Engineer: The target is a HIT domain-containing protein from Burkholderiales, possibly a single domain of it: MADMACPLCAEDGGALIWRGERLRVIRAQEAGFPALYRVVWNAHVAEFSDLSAAERAHCMESVTVVEQVLREHLAPTKVNIAALGNMVPHLHWHVIARFGWDSHFPSPVWAPAQRPSPAAQEDAVRALLPGLEAALRLRLAELPLP

The starting minibinder has 71 residues: GEPERREEMPRVAVQLRQALLDESDRRADPGESPEERRARRAAIAQTVLNALLGGDLDALREALRQARRSR

In silico complex, binder last:
């Protein structure tokens, strides 16, 4: 059941990259992190174990596709994958390209910044996003439905 | 100008990535594993990022011309 007070029920949650039957992929607008994606379950479900096994597998295969595309197009130092939900208790996974030069490395993106955000590197990443996102749409569309 | 650069940089970057991948795929060891193929193709990303550093569209276009000439 949709919860109209929930921002992930009421809106997409960011720039919509791809919408499937059960989940969607968005890009978040986060200063310092031009390639921060979220895999958002479409229905208002609070906990991962509230999904069926097939739905959990579909969710994790979708997260895996996002990680693979980030690795192939951006060569990040690391990809971070996290599901928290304390602020918005609606299933979503962050999938974040991390670079040794980013403002928080090696700390999580929710920790204090350790250095200024390097505009040149961030702009180079931004220039790659359209091609990356086209590839992402193709790959997500190839996944079987649960 | 700046609006044209914002639209053109991603378009040229897509073309450069594809040109480098095509050449890399053509030279690849026929026996490479799927993991080796993924790693080889992912390394192209660093080359493209380096070419984008500095935001110089003319330099990016030159990189594309050179990638196409090596075919």
């Amino acid at each position: 059941m949709a919860d109209m007070a929930c921002p992930l029920c009421a809106e997409d949650g960011g720039a919509l990259i791809w919408r499937g039957e059960r989940l969607r992929v968005i890009r978040a607008q986060e200063a310092g992190f031009p390639a921060l994606y979220r895999v958002v379950w479409n229905a208002h479900v609070a906990e991962f174990s509230d999904l069926s096994a097939a739905e959990r597998a579909h969710c994790m295969e979708s997260v895996t596709v996002v990680e693979q595309v980030l690795r192939e197009h951006l060569a990040p130092t690391k990809v971070n994958i996290a599901a928290l939900g304390n602020m918005v208790p609606h299933l979503h996974w962050h999938v974040i390209a991390r670079f040794g030069w980013d403002s928080h490395f090696p700390s999580p993106v929710w920790a204090p910044a350790q250095r200024p955000s390097p505009a040149a590197q961030e702009d180079a990443v931004r220039a790659l996003l359209p091609g990356l996102e086209a590839a992402l749409r193709l790959r997500l569309a190839e996944l079987p439905l649960p | 100008g700046e609006p044209e650069r914002r639209e053109e940089m991603p378009r040229v970057a897509v073309q450069l990535r594809q040109a480098l991948l095509d050449e890399s795929d053509r030279r690849a060891d026929p026996g490479e594993s799927p993991e080796e193929r993924r790693a080889r193709r992912a390394a192209i990303a660093q080359t493209v990022l380096n070419a984008l550093l500095g935001g110089d569209l003319d330099a990016l276009r030159e990189a594309l011309r050179q990638a196409r000439r090596s075919r």

Where do they meet?

Analyst: On a mostly helical patch, around target residues Q68 to A75 and A120 to P130. In the binder's first helix, P10 rests against target A127 and P130, and R17 contacts and hydrogen-bonds to target H73. In its second helix, R38 meets target Q68, and A45 lies against target H73, L74 and A75. Binder L49 covers target L74, A124, V125 and L128, while L52 and L53 extend along the target's A120 to L128 stretch. All structures and binding changes here are computed, with no measurement to confirm them.

Engineer: Take the best design so far as the reference for each step. What do the binder swaps P10E and L49Y do?

Analyst: Predicted affinity decreases sharply. The variant has no reliable placement on the target, so its contacts are unknown. Tyrosine may crowd the nonpolar patch that L49 occupies, but putting a charge beside target A127 and P130 could also contribute.

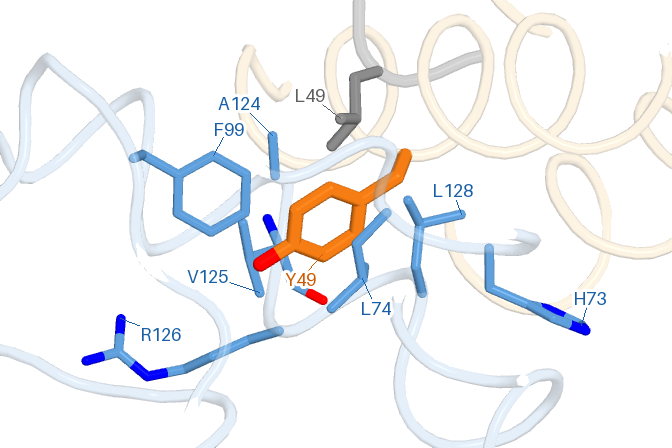
L49Y is overlaid on the earlier pose, with the old side chain gray, the new one orange and target residues, including L74, A124, V125 and L128, blue. Dashes in these pictures mark polar contacts in a single prediction; the description keeps to bonds found in a majority of the models.

Engineer: What about L52H?

Analyst: It makes a much poorer predicted binder. Leucine lies against target A124, A127 and L128, and the histidine variant finds no dependable pose. A polar ring probably suits those hydrocarbon side chains badly.

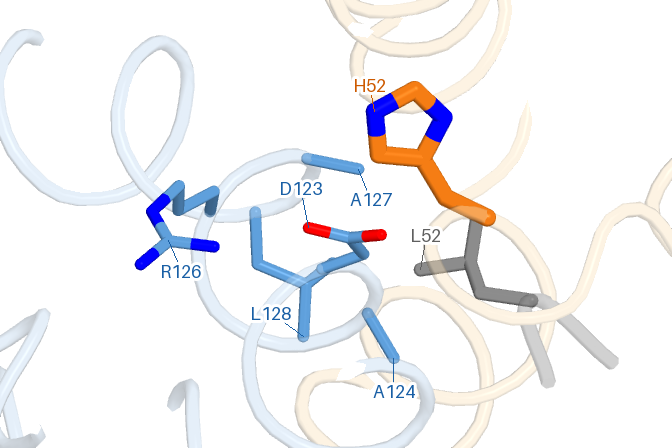
L52H is overlaid on the earlier pose near target A124, A127 and L128.

Engineer: And P10I with R17N?

Analyst: The pair is predicted to be very harmful. No trustworthy complex emerges. Asparagine may be too short to reach target H73 as arginine does, though its effect cannot be separated from replacing the proline beside target A127.

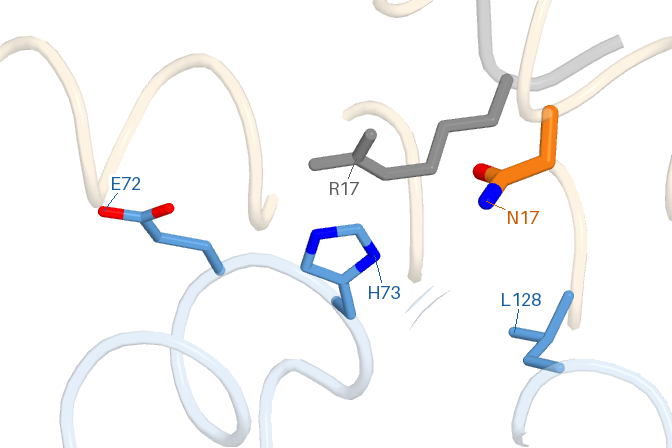
R17N is shown with target E72, H73 and L128.

Engineer: How does R17T fare alone?

Analyst: It is predicted to diminish binding greatly. The new contacts are uncertain, but a small, branched side chain plausibly cannot replace arginine's contact with target H73.

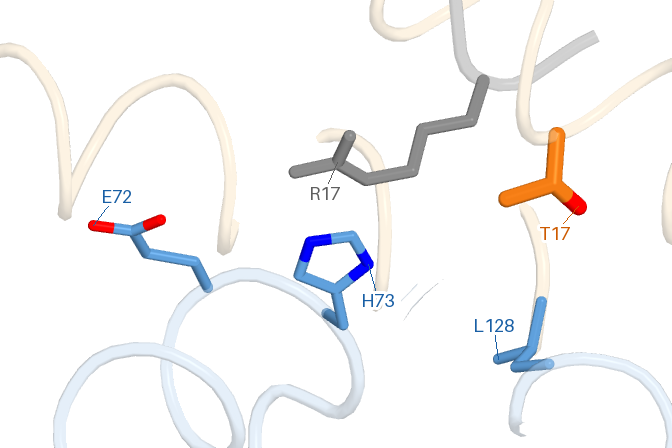
R17T appears beside target E72, H73 and L128.

Engineer: Suppose P10I comes with L52M.

Analyst: Predicted affinity falls steeply. Both original residues touch target A127, and the variant cannot be placed with confidence. Since both replacements are nonpolar, shape may matter as well as hydrophobicity at one or both positions.

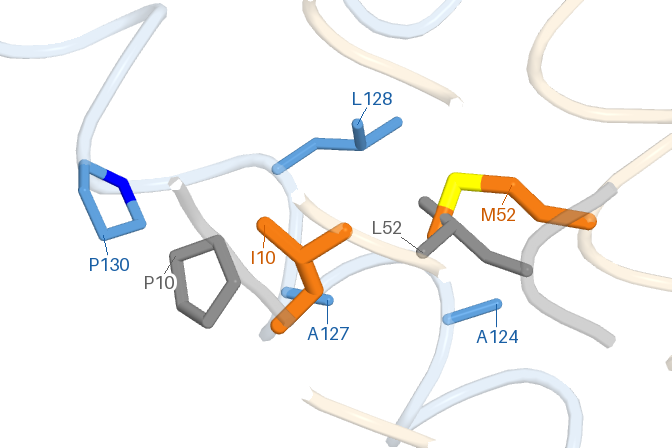
L52M and P10I are shown with target A124, A127, L128 and P130.

Engineer: What happens with A13R and V48E?

Analyst: The result is a far poorer predicted binder. Binder A13 only grazes target A127 and L128, and V48 grazes L128. The variant's pose is unresolved, but larger, charged groups may be hard to accommodate beside that nonpolar surface.

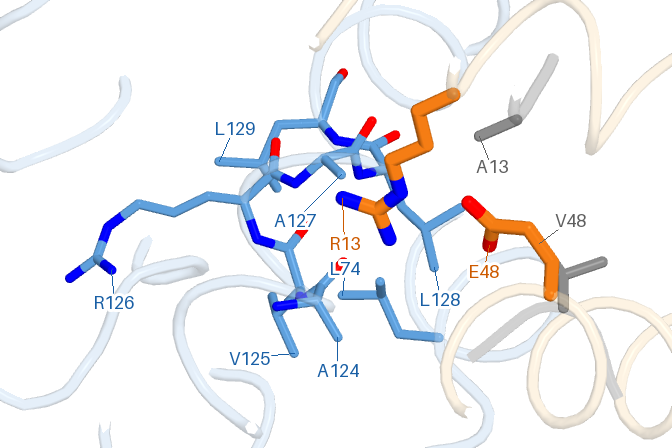
A13R and V48E are overlaid on the earlier pose near target L74, A127 and L128.

Engineer: And L53T?

Analyst: Predicted affinity decreases, though less than in the preceding steps. Leucine contacts target A120 and Q121, whereas the threonine variant has no reliable pose. Its smaller size or its hydroxyl could be responsible.

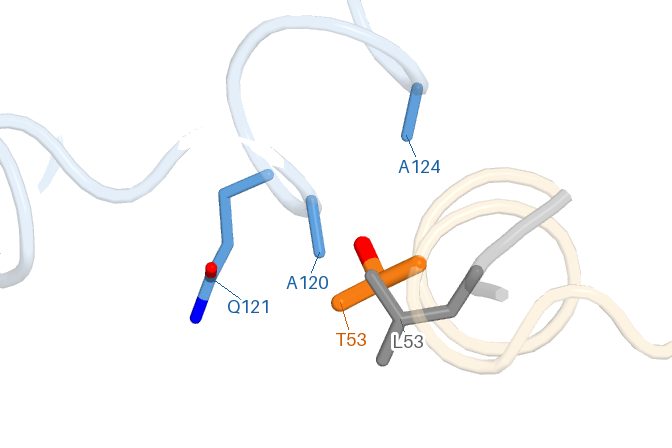
L53T is shown with target A120, Q121 and A124.

Engineer: What about P10Y, R38K, L52W and L53K in one step?

Analyst: Together they are predicted to diminish binding severely. Two bulky rings replace residues touching target A127, and lysines replace those at target Q68 and at A120 and Q121. Crowding is plausible, but with no credible pose and four swaps, the cause stays open.

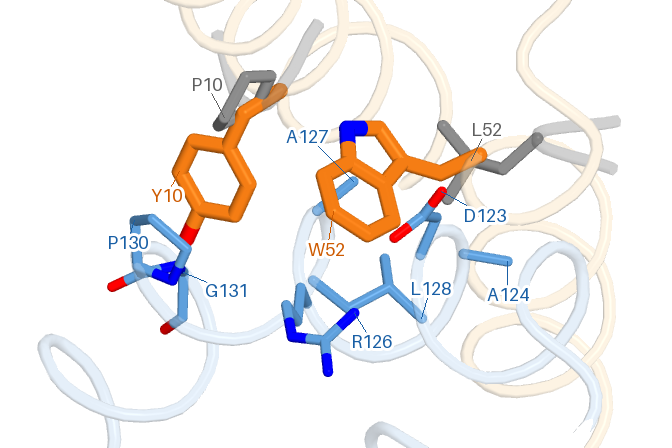
P10Y and L52W are overlaid on the earlier pose near target A124, A127, L128 and P130.

Engineer: How does R17Y compare?

Analyst: It is predicted to be strongly harmful. Arginine's contact with target H73 gives way to no clear arrangement. Threonine also fares badly, so size in either direction may be a problem, with tyrosine too bulky or rigid.

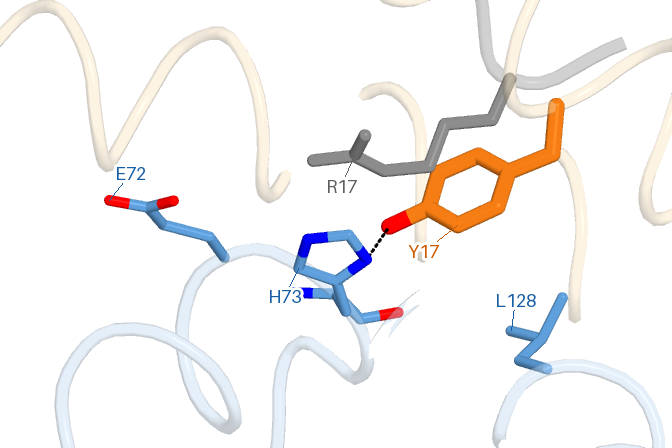
R17Y is drawn with target E72, H73 and L128.

Engineer: And R38K with A45L?

Analyst: Predicted affinity drops a long way. Binder A45 already sits against target H73, L74 and A75, so leucine may lack room. That is an inference, since the pose is uncertain and the arginine at target Q68 changes too.

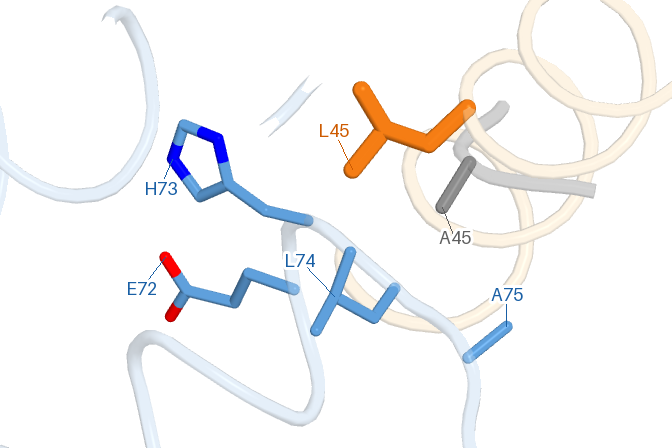
A45L is overlaid on the earlier pose near target H73, L74 and A75.

Engineer: What do A13R and R38Y give?

Analyst: A much poorer predicted binder, with no dependable pose. Arginine again replaces a small residue near target A127 and L128, while tyrosine replaces the one touching target Q68. A13R never appears alone, so it cannot take the blame. The starting design remains the reference.

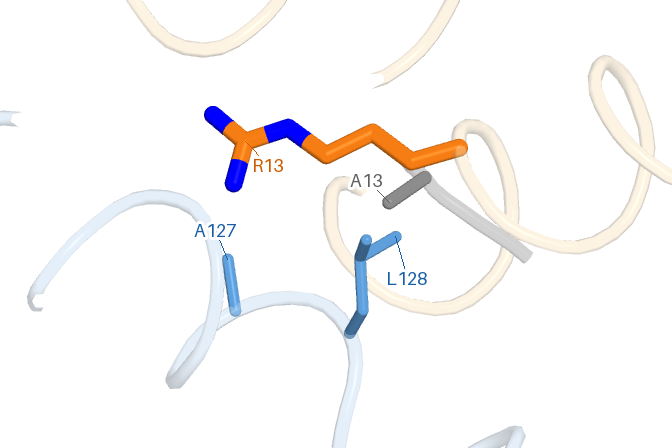
A13R is shown beside target A127 and L128.

Engineer: What about R17H?

Analyst: Predicted affinity increases greatly, and this becomes the reference. Histidine still lies against target H73, without arginine's hydrogen bond. The binder's second helix also gains contacts: R41 with target E72, A42 with target A75, and V48 with target L128.

That hydrogen bond therefore looks dispensable. A compact ring may fill a space that threonine and asparagine underfill and tyrosine overfills, letting the binder seat more closely than it does with arginine.

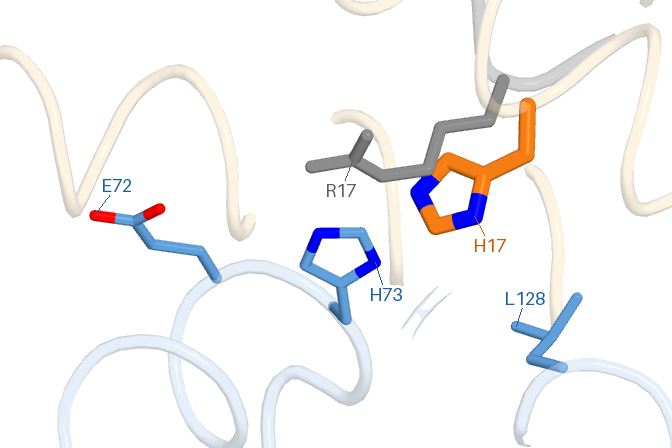
R17H is shown with target E72, H73 and L128.

Engineer: From there, what do V14S, R37K, A42L and L53I do?

Analyst: They are predicted to be very harmful and are not kept. Binder I53 contacts only target Q121, where leucine also reaches A120 and A124. S14 loses valine's faint contacts with target A127 and L128, L42 stays on target A75, and position 37 still has no steady partner.

Binder R38 and R41 both lose target E72, including R41's salt bridge. These losses may outweigh the gains of binder P10 on target P130 and binder Q46 on target A75.

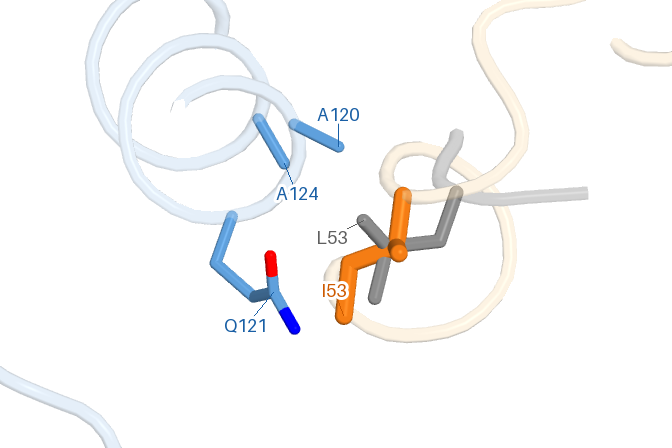
L53I appears with target A120, Q121 and A124.

Engineer: And P34Y?

Analyst: It gives a better predicted binder and is carried forward. Proline, in the second helix, has no lasting target contact, while tyrosine reaches target Q68. Binder R38 gains contact with target R71, although L49 loses target L74. The large ring probably helps by extending the interface at its edge.

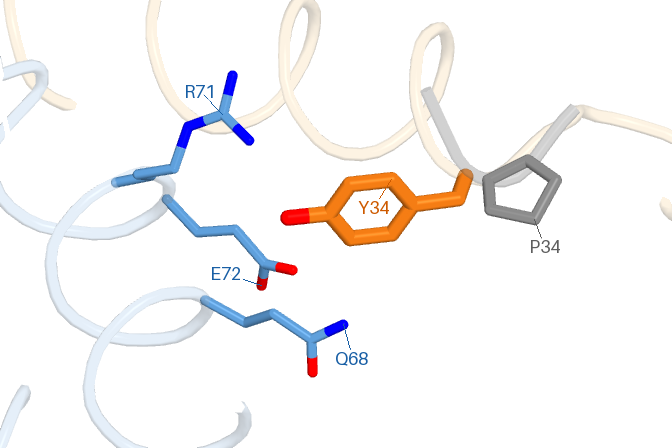
P34Y is shown with target Q68, R71 and E72.

Engineer: How about A13F with R38Q?

Analyst: Predicted affinity decreases markedly, so the reference stands. Binder F13 loses alanine's light touch on target L128. Q38 keeps contact with target R71 and E72, adds a hydrogen bond to E72, and removes a positive charge near R71. Binder R37 gains a salt bridge to E72, and V14 and L49 gain target L128 and L74 respectively. These mostly favorable-looking contacts do not explain the result.

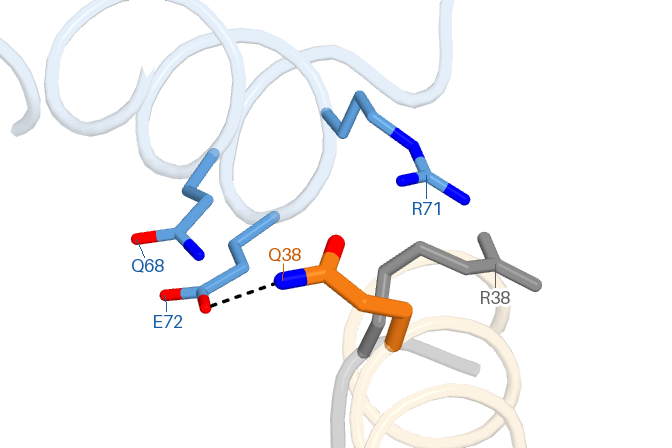
R38Q is drawn with target Q68, R71 and E72.

Engineer: What follows from V14G and Q15E?

Analyst: The pair is predicted to boost binding and joins the reference. In the first helix, valine skims target A127 and glycine skims A127 and L128, while position 15 has no stable target contact either way. Binder V48 and L52 lose their packing against L128. The contacts offer no clear reason for the gain, and neither swap can be credited alone.

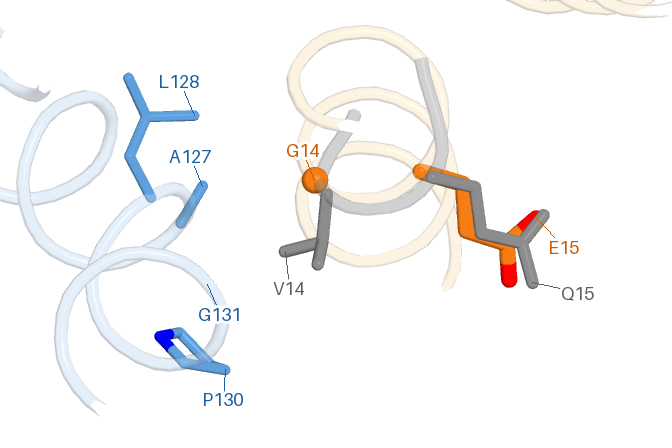
V14G and Q15E are shown with target A127, L128, P130 and G131.

Engineer: And L53V?

Analyst: It is predicted to be harmless, with about the same affinity, and the reference stays. Valine keeps target A120 and Q121 but gives up A124, while binder V48 regains target L128 and L49 regains target L74. Valine resembles threonine in shape, which points to polarity as threonine's problem, although the two swaps are made on different references.

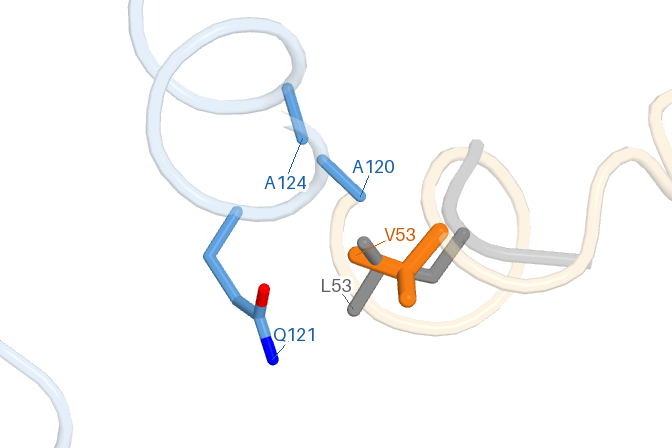
L53V is shown beside target A120, Q121 and A124.

Engineer: What about P10A, D22E, R38A and L53V together?

Analyst: Predicted affinity increases, and all four are kept. Binder A10 holds proline's contact with target A127, position 22 remains without a steady partner, and V53 rests on target A120 and Q121. A38 only brushes target R71 and E72, where arginine presses against both. Binder Y34 now contacts and hydrogen-bonds to E72, and V48 regains target L128.

Removing the repulsion with R71 and making room for Y34 could explain this. However, R38Q also removes that charge, in a much poorer predicted binder, and no step isolates R38A.

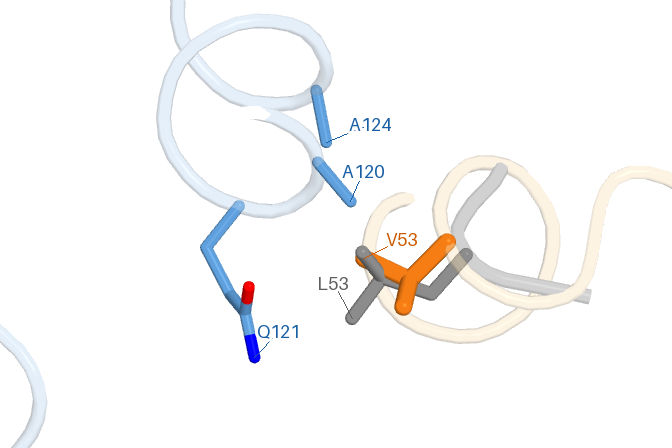
L53V is drawn with target A120, Q121 and A124.

Engineer: Which design is best overall?

Analyst: That one, a far better predicted binder than the start. It carries P10A, V14G, Q15E, R17H, D22E, P34Y, R38A and L53V: GEPERREEMARVAGELHQALLEESDRRADPGESYEERAARRAAIAQTVLNALVGGDLDALREALRQARRSR

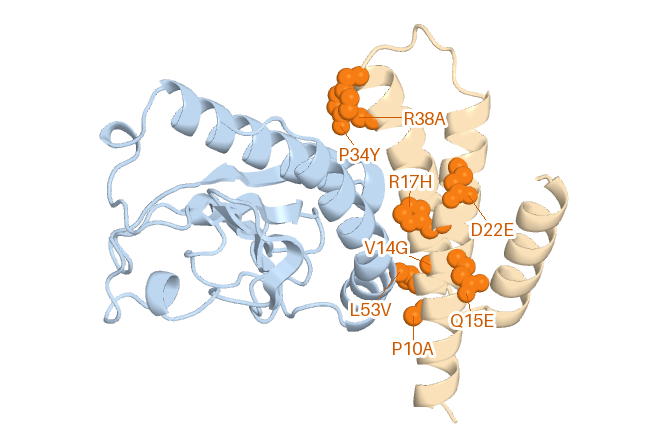
The final complex has the target in pale blue, the binder in pale orange and side chains that differ from the start as orange spheres.

Engineer: What does this target want from a binder?

Analyst: The predictions favor an aliphatic core, with binder V48, L49 and L52 covering target L74, A124, V125, A127 and L128, and leucine or valine at 53 against target A120 and Q121. Small residues complete that surface: binder A10 on target A127, and A42 and A45 along target H73 to A75.

The best-supported choices are histidine at binder 17, against target H73 and L128, and tyrosine at 34, against target Q68 and E72, since each is predicted to be helpful as a single swap. Binder R41 adds a salt bridge to target E72 and a hydrogen bond to H73.

The predictions disfavor threonine or tyrosine at binder 17, histidine at 52 and threonine at 53. Less certainly, because those swaps come in groups, they also argue against bulky or charged replacements at 10, 13, 45, 48 and 49.